TnpV is a protein from the gut bacterium Roseburia, and the sequence used here may be just one of its domains. The site is mostly helical, with strands and loops alongside, and mixes greasy patches with charged side chains. The binder is a 73-residue minibinder that meets it with two helices.

Target: MNTTETDEMTFFERNGIRYEQRGDFLYPFLGACDNATITGVGKYGTLWMTWLFELDRRLHRKYLLEGTLIEKAMEFQEYACELENEIINATGISLGSTDDYLSVLVQQRQKWEVAQEIITHDGRVAIMKNKELREKEIKKRLEEA

Starting binder: SVEEAEDLIEEEFDRLQDKMFEAMNAAVDAASEEGFSDDEILNIYFYYHLEMARIGRVFGRIQKRIREKAKKQ

The two are predicted to dock like this:
């Protein structure tokens, strides 16, 4: 660290983003931002955007530059919610005593956790498969040139 | 050339994308250590993605202007 350390703008500041300090952390200024649930991007749309960056950075960048990333995330959220409902309805609740309220609550939480794991796997695999198909098509076109 | 200008802009945005993701993951890690709830952590991810999308639209607009200028030649 040199003696001029604090004069540089942060990454977000260089791009016109201001920060709000809450306790020991800085957060992007969020006065106009809605949370994921309200915007229709939801939990799964937000996760999908993170998976896309991790697994297919080039497509993530393409969607950002086109201005379509959020719309795509909303599409995945809608698909994921439909799949989640199908999984939840298909698994049912095992009959134990109906008087065991805590056991029923644990079973319900486990159903949702399983559904989330299935959807995560499905979403990540779909991204990787799409990338593989695109790379094969690009390779085919280069060989024909 | 126009192609070189577009490549430079895309390379600069790629570096921006990396830095924003590094910052996002660091903020999530710090929030997790402080005991933030899953919903609060999800919102950190979401806000970083929203901001990345806003900046991406700016860069995309610049690329589009460059392409349009080249077509007039």
């Amino acid at each position: 660290m040199n003696t001029t350390e604090t004069d540089e703008m942060t990454f977000f500041e260089r791009n016109g983003i201001r920060y709000e300090q809450r306790g020991d952390f800085l957060y992007p200024f969020l006065g106009a931002c809605d949370n994921a649930t309200i915007t229709g991007v939801g939990k799964y749309g937000t996760l999908w955007m993170t998976w896309l960056f991790e697994l297919d950075r080039r497509l993530h960048r393409k969607y950002l530059l086109e201005g379509t990333l959020i719309e795509k995330a909303m599409e995945f959220q809608e698909y994921a919610c439909e799949l989640e409902n199908e999984i939840i309805n298909a698994t049912g609740i095992s009959l134990g005593s109906t008087d065991d309220y805590l056991s029923v609550l644990v079973q319900q939480r486990q159903k949702w956790e399983v559904a989330q794991e299935i959807i995560t796997h499905d979403g990540r695999v779909a991204i990787m498969k799409n990338k593989e198909l695109r790379e094969k098509e690009i390779k085919k076109r280069l060989e024909e040139a | 050339s126009v192609e070189e200008a577009e490549d430079l802009i895309e390379e600069e945005f790629d570096r921006l994308q990396d830095k924003m993701f590094e910052a996002m993951n660091a903020a999530v890690d710090a929030a997790s250590e402080e005991g933030f709830s899953d919903d609060e952590i999800l919102n950190i991810y979401f806000y970083y993605h929203l901001e990345m999308a806003r900046i991406g639209r700016v860069f995309g607009r610049i690329q589009k202007r460059i392409r349009e200028k080249a077509k007039k030649q």

Nothing here is measured in a lab: the structures are computed, and every outcome comes from how a prediction model rates the interface. Each trial makes swaps in the binder and is compared with the incumbent, the best design so far.

## Trial 1: Both helices

Q: What do Glu10Gln, Asn43Leu, Phe46Ile and Gly56Ala do together?

A: They come out far behind in the prediction, with no reliable placement for the binder. Gln10 lacks the charge for Glu10's salt bridge to target Arg61, and Leu43 cannot repeat Asn43's hydrogen bond to the target backbone. Ile46 also shrinks a side chain that lay against target Thr39 and Val41. Any of these could contribute.

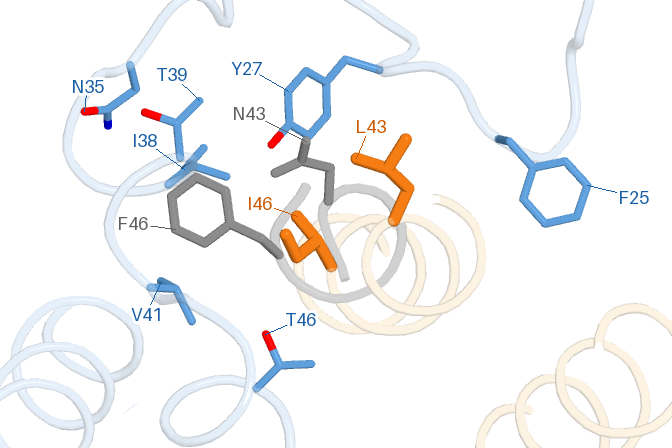
Phe46Ile and Asn43Leu near target Asn35, Thr39 and Val41, with old side chains gray, new ones orange and target residues blue. Dashes in these pictures mark polar contacts in a single prediction; a bond that most other predictions lack is treated as absent in the text.

## Trial 2: Positions 10 and 42

Q: How does Glu10Gln fare alongside Leu42Lys?

A: The pair falls well behind, and the model cannot settle on a complex. Binder Leu42 rests against target Lys43 and Thr46, so a lysine here may bring like charges together. The charge at binder position 10 is also gone again.

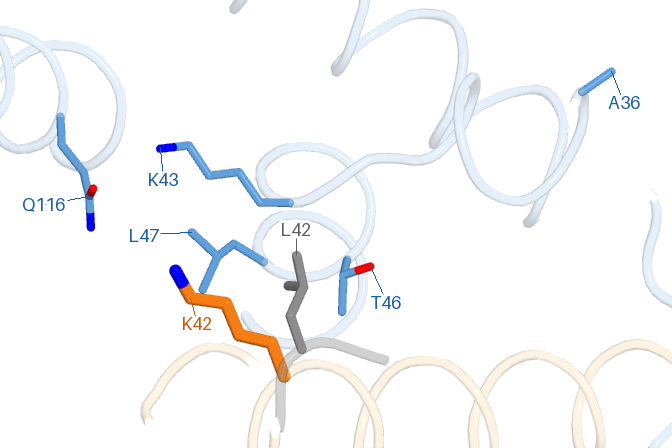
Leu42Lys beside target Lys43, Thr46 and Leu47.

## Trial 3: Positions 13 and 60

Q: What happens with Phe13Trp and Gly60Asn?

A: The prediction puts them far behind, without a dependable pose. Binder Phe13 nestles against target Arg61, Leu64 and Leu65, while binder Gly60 just grazes that same Leu65. Both swaps add bulk, which may crowd this patch.

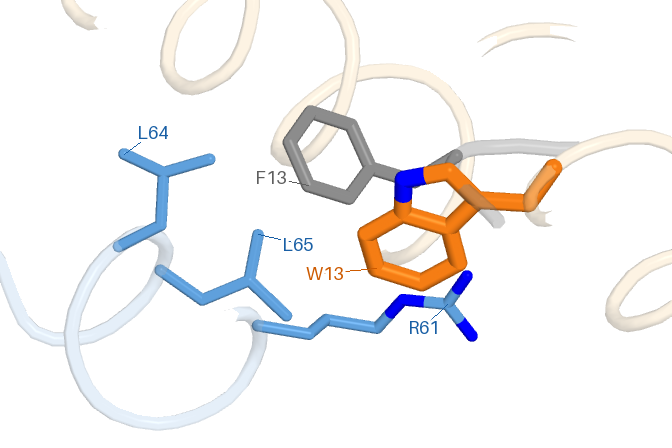
Phe13Trp with target Arg61, Leu64 and Leu65.

## Trial 4: The second helix

Q: Where do His49Glu, Phe59Met and Gly60Tyr land?

A: A long way behind, with the binder's position uncertain. Binder His49 touches target Met49 and hydrogen-bonds to target Thr50, and a charged glutamate may suit that partly greasy spot poorly. The other swaps both alter the edge near target Leu65.

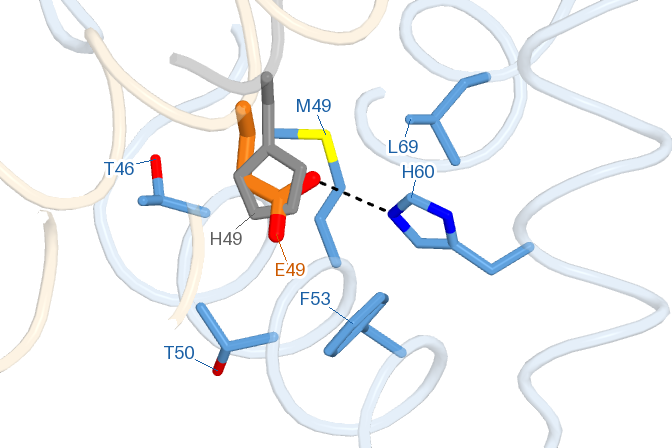
His49Glu among target Met49, Thr50 and His60.

## Trial 5: Positions 50 and 59

Q: How do Leu50Val and Phe59His compare?

A: They come out far behind. Binder Leu50 leans on target Ile70, which the shorter valine scarcely reaches, while position 59 only brushes target Leu65 either way. The binder shifts, making some contacts and losing others. Shortened reach at 50 is a plausible cause, though it is not tested alone.

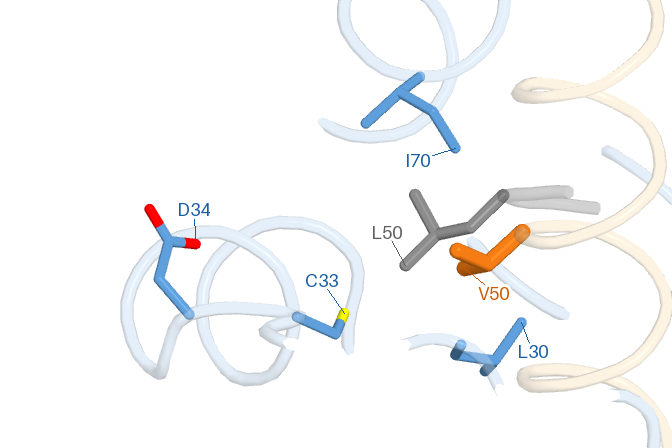
Leu50Val near target Cys33 and Ile70.

## Trial 6: Positions 13, 19 and 52

Q: What comes of Phe13Tyr, Lys19Val and Met52Glu?

A: This variant trails badly, and no trustworthy complex emerges. Binder Phe13 and Met52 both touch target Leu64, so the swaps bring a hydroxyl and a negative charge toward a greasy surface, probably a poor match. Val19 also replaces a long side chain that reached target Phe11.

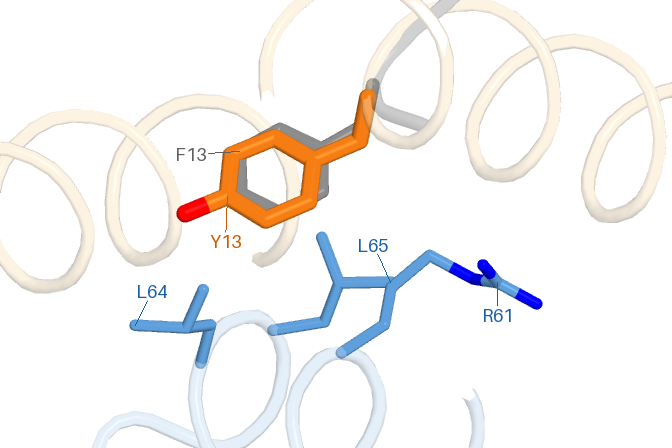
Phe13Tyr, overlaid on the earlier design's pose, with target Arg61, Leu64 and Leu65.

## Trial 7: Positions 38 and 42

Q: What is the effect of Asp38Glu with Leu42Ile?

A: The pair comes out ahead in the prediction and becomes the incumbent. Binder Asp38 had no lasting contact, but glutamate, one carbon longer, forms a salt bridge with target Lys43. Binder Ile42 keeps leucine's contacts with target Lys43 and Thr46 and adds Leu47. Either swap, or both, could explain the gain.

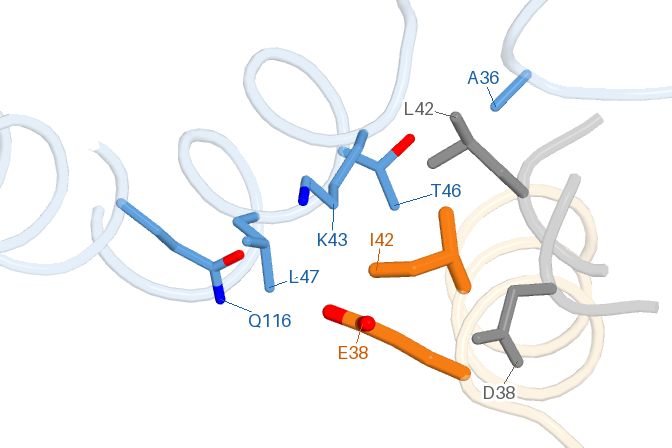
Leu42Ile and Asp38Glu beside target Lys43, Thr46 and Leu47.

## Trial 8: Positions 17, 43, 56 and 59

Q: How does the design respond to Gln17Leu, Asn43Leu, Gly56Arg and Phe59Met?

A: It drops far behind the incumbent. Binder Leu17 still touches target Phe53 but cannot make glutamine's hydrogen bond to target His60, and binder Leu43 loses steady contact. Binder Arg56 gains a hydrogen bond to the backbone of target Leu65, yet the pose moves and binder Phe13 leaves target Leu64. A new bond does not guarantee a better interface.

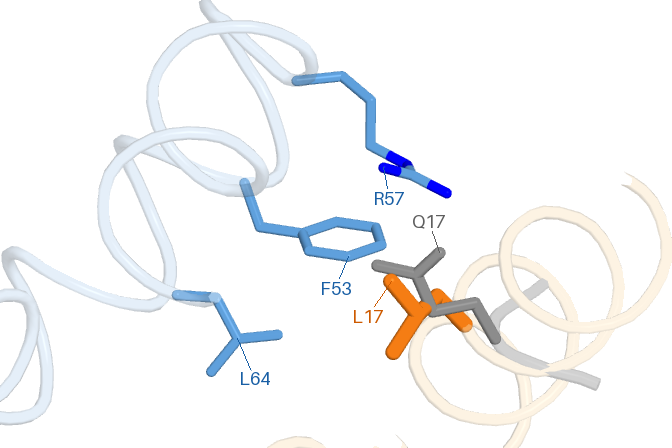
Gln17Leu with target Phe53, Arg57 and Leu64, the old binder overlaid on the new pose.

## Trial 9: Positions 18, 49 and 60

Q: What about Asp18Pro, His49Ala and Gly60Trp?

A: They finish far behind, leaving the model unsure where the binder sits. Proline removes the acid that paired with target Arg57 and tends to disrupt helices. Alanine cannot hydrogen-bond to target Thr50 as histidine did, and tryptophan may be too large beside target Leu65.

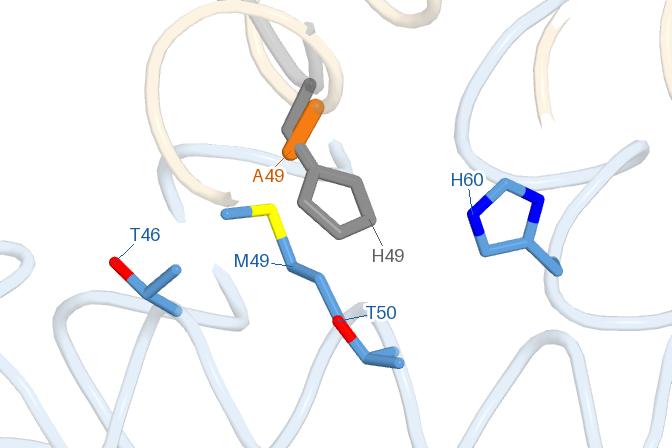
His49Ala, overlaid on the earlier design's pose, near target Met49, Thr50 and His60.

## Trial 10: Positions 10, 18 and 59

Q: Where do Glu10His, Asp18Glu and Phe59Lys leave the design?

A: Far behind in the prediction, with no convincing placement. Binder Glu10 and Asp18 formed salt bridges with target Arg61 and Arg57, respectively. Histidine gives up the first charge, while glutamate keeps the second but changes its reach. Lys59 adds a charge near greasy target Leu65. Their effects cannot be separated.

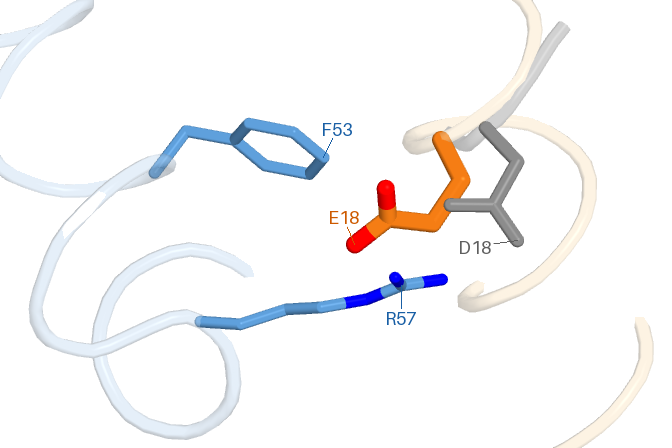
Asp18Glu, overlaid on the earlier design's pose, with target Phe53 and Arg57.

## Trial 11: Positions 21, 43 and 53

Q: What follows from Phe21Tyr, Asn43His and Ala53Lys?

A: The variant ends up well behind, and its pose is unresolved. Binder Ala53 sits against target Ile70, where a long, charged lysine may not fit. Tyr21 adds a hydroxyl to a ring that met target Phe53 and His60, and His43 replaces a hydrogen-bond partner of the target backbone.

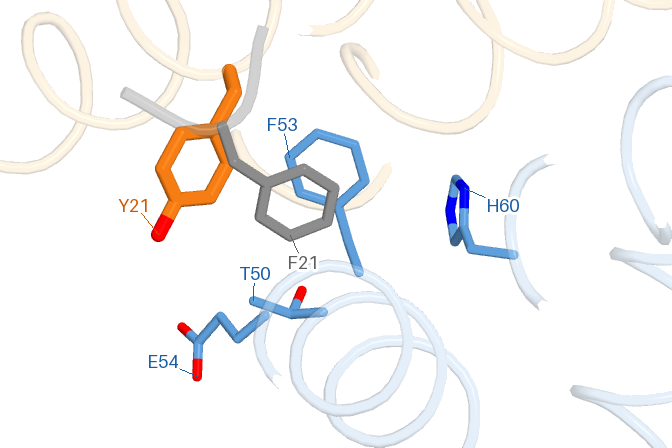
Phe21Tyr near target Phe53, Glu54 and His60.

## Trial 12: Positions 21 and 36

Q: How do Phe21Met and Phe36Lys perform?

A: They come out about level, so the incumbent stays. Binder Met21 keeps contact with target Phe53 but not His60, suggesting that a ring is optional here. Binder position 36, in the loop, has no steady partner before or after. As the pose shifts, the first helix gains contacts with target Phe11 and Phe12, while binder Asn43 loses its hold.

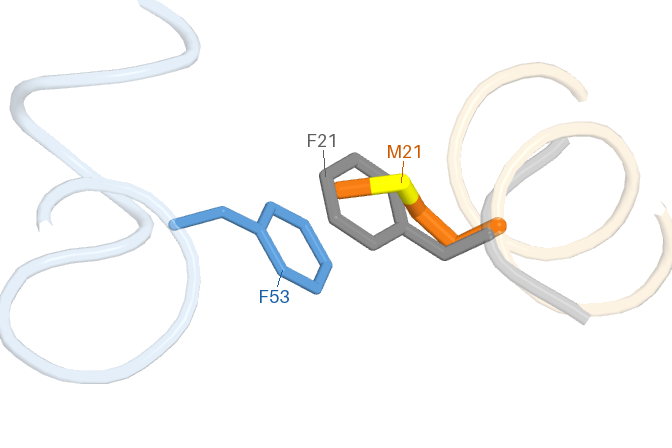
Phe21Met against target Phe53, the old binder overlaid on the new pose.

## Trial 13: Positions 14, 21, 25 and 43

Q: What do Asp14Glu, Phe21Met, Asn25Phe and Asn43Ser add up to?

A: The prediction places them ahead, and all four carry forward. Binder Asn25 had no stable contact, whereas phenylalanine lies across target Thr50, Phe53 and Glu54, beside binder Met21. That newly covered surface is a plausible source of the gain.

Binder Glu14 keeps the salt bridge to target Arg61 but gives up Arg57. In the shifted pose, binder Gln17 and His49 gain hydrogen bonds. Ser43 makes no steady contact, so asparagine's backbone bond appears dispensable.

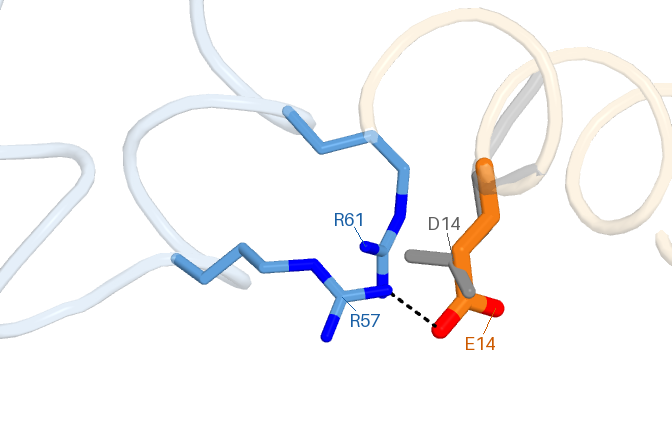
Asp14Glu with target Arg57 and Arg61, the old binder overlaid on the new pose.

## Trial 14: Positions 45, 48 and 57

Q: What results from Tyr45His, Tyr48His and Arg57Lys?

A: This set pulls ahead and takes over as incumbent. Binder Tyr45 touched target Thr50, and the smaller histidine also hydrogen-bonds to it and meets target Thr46, which may explain the improvement. Binder His48 only skims target Tyr19 and Pro28, and Lys57 stays against target Gly67. The pose adjusts too, bringing binder Phe46 and Leu50 onto target Cys33.

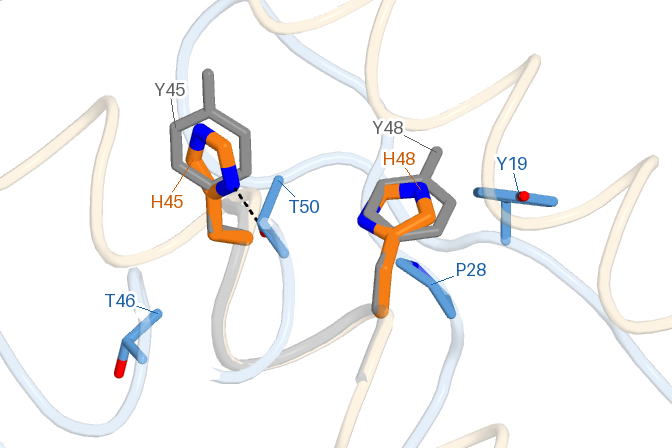
Tyr45His and Tyr48His with target Tyr19, Pro28, Thr46 and Thr50, the old binder overlaid on the new pose.

## Trial 15: Positions 16, 19, 31 and 55

Q: How do Leu16Val, Lys19Asp, Ala31Val and Ile55Gln turn out?

A: Roughly even with the incumbent, and they are not kept. Binder positions 16 and 19 make little contact either way. Binder Val31 trades target Phe25 for Pro28, and Gln55 loses isoleucine's contact with target Ile17. Gains and losses in the shifted pose may cancel.

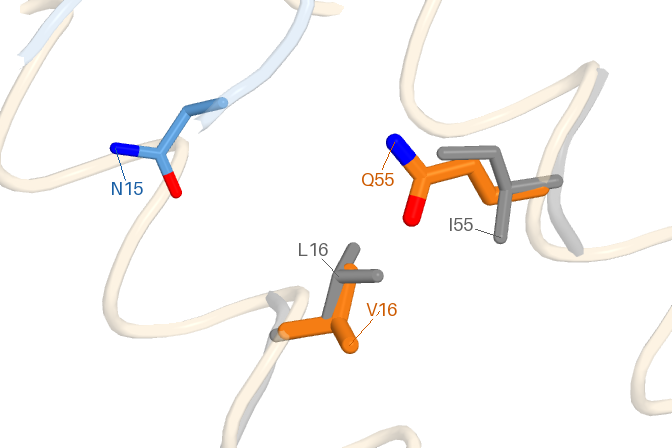
Ile55Gln and Leu16Val with target Asn15, the old binder overlaid on the new pose.

## Trial 16: Positions 14, 21, 46 and 54

Q: What do Glu14Asp, Met21Val, Phe46Val and Arg54Lys bring?

A: They leave the design far behind. Binder Val46 still meets target Ile38 and Val41 but loses Cys33 and Thr46. Binder Lys54 drops arginine's contact with target Leu30 and its hydrogen bond to the Ala32 backbone. Val21 keeps target Phe53, but neighbouring binder Phe25 loses it. These losses seem likelier causes than Asp14, which regains a salt bridge to target Arg57.

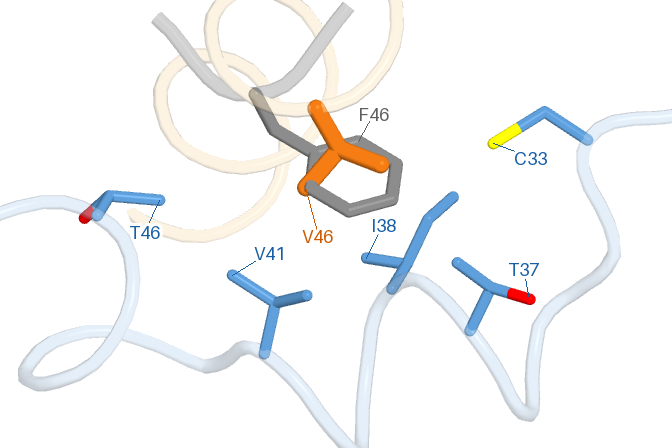
Phe46Val among target Cys33, Ile38, Val41 and Thr46.

## Trial 17: Positions 36 and 51

Q: Where do Phe36Ile and Glu51Met place?

A: Neither ahead nor behind, so the incumbent stands. Binder Ile36 loses the contact with target Phe25 at little apparent cost. Binder Met51 touches target Pro28 and Leu30 just as glutamate did, suggesting that length matters more than charge here.

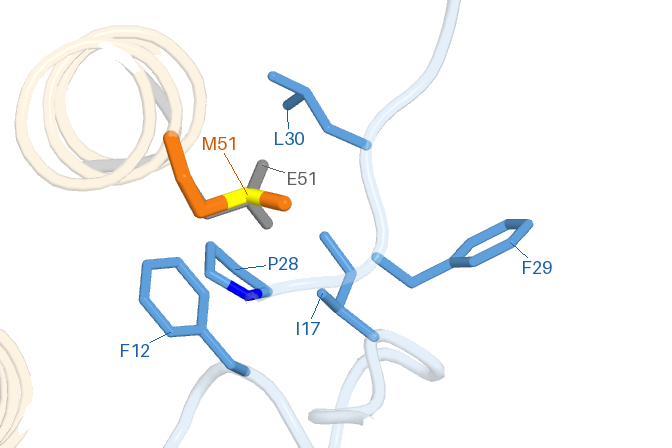
Glu51Met beside target Pro28 and Leu30.

## The final design

The best design is the one from trial 14, far ahead of the start and with a confidently predicted interface. It carries Asp14Glu, Phe21Met, Asn25Phe, Asp38Glu, Leu42Ile, Asn43Ser, Tyr45His, Tyr48His and Arg57Lys.

Final binder: SVEEAEDLIEEEFERLQDKMMEAMFAAVDAASEEGFSEDEIISIHFYHHLEMARIGKVFGRIQKRIREKAKKQ

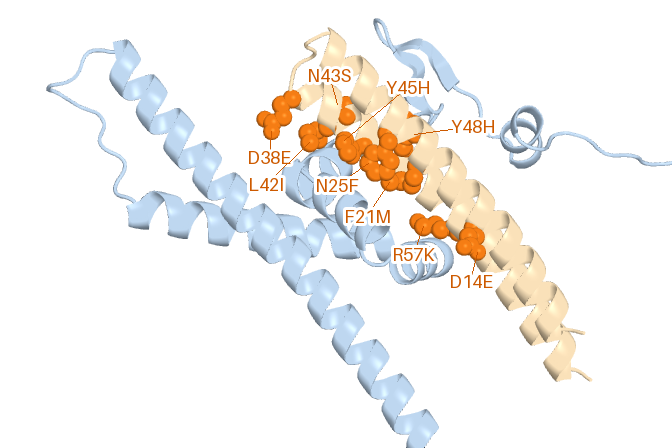
The whole final complex, with the target pale blue, the binder pale orange and side chains that differ from the start as orange spheres.

## What this target wants

Every trial combines swaps, so preferences at single positions are inferences. The predictions favor acids facing the target's positive charges: binder Glu10 and Glu14 at Arg61, Asp18 at Arg57, and Glu38 at Lys43.

They also favor greasy side chains of the right size. Binder Phe13 and Met52 cover target Leu64, Met21 and Phe25 cover target Phe53, and Leu50 and Ala53 meet target Ile70. Binder Ile42 lies against target Leu47, and Phe46 spans target Cys33, Ile38 and Val41.

Polar side chains fit where they can hydrogen-bond: binder Gln17 and His49 to target His60, His45 and His49 to target Thr50, and Arg54 to the target backbone. Binder positions 16, 19, 36 and 51 look more tolerant.

The predictions argue against removing the acid at binder position 10, enlarging Phe13, Gly56 or Gly60, shrinking Phe46 or Leu50, replacing His49 or Phe59, and putting a charge at 42, 52 or 53.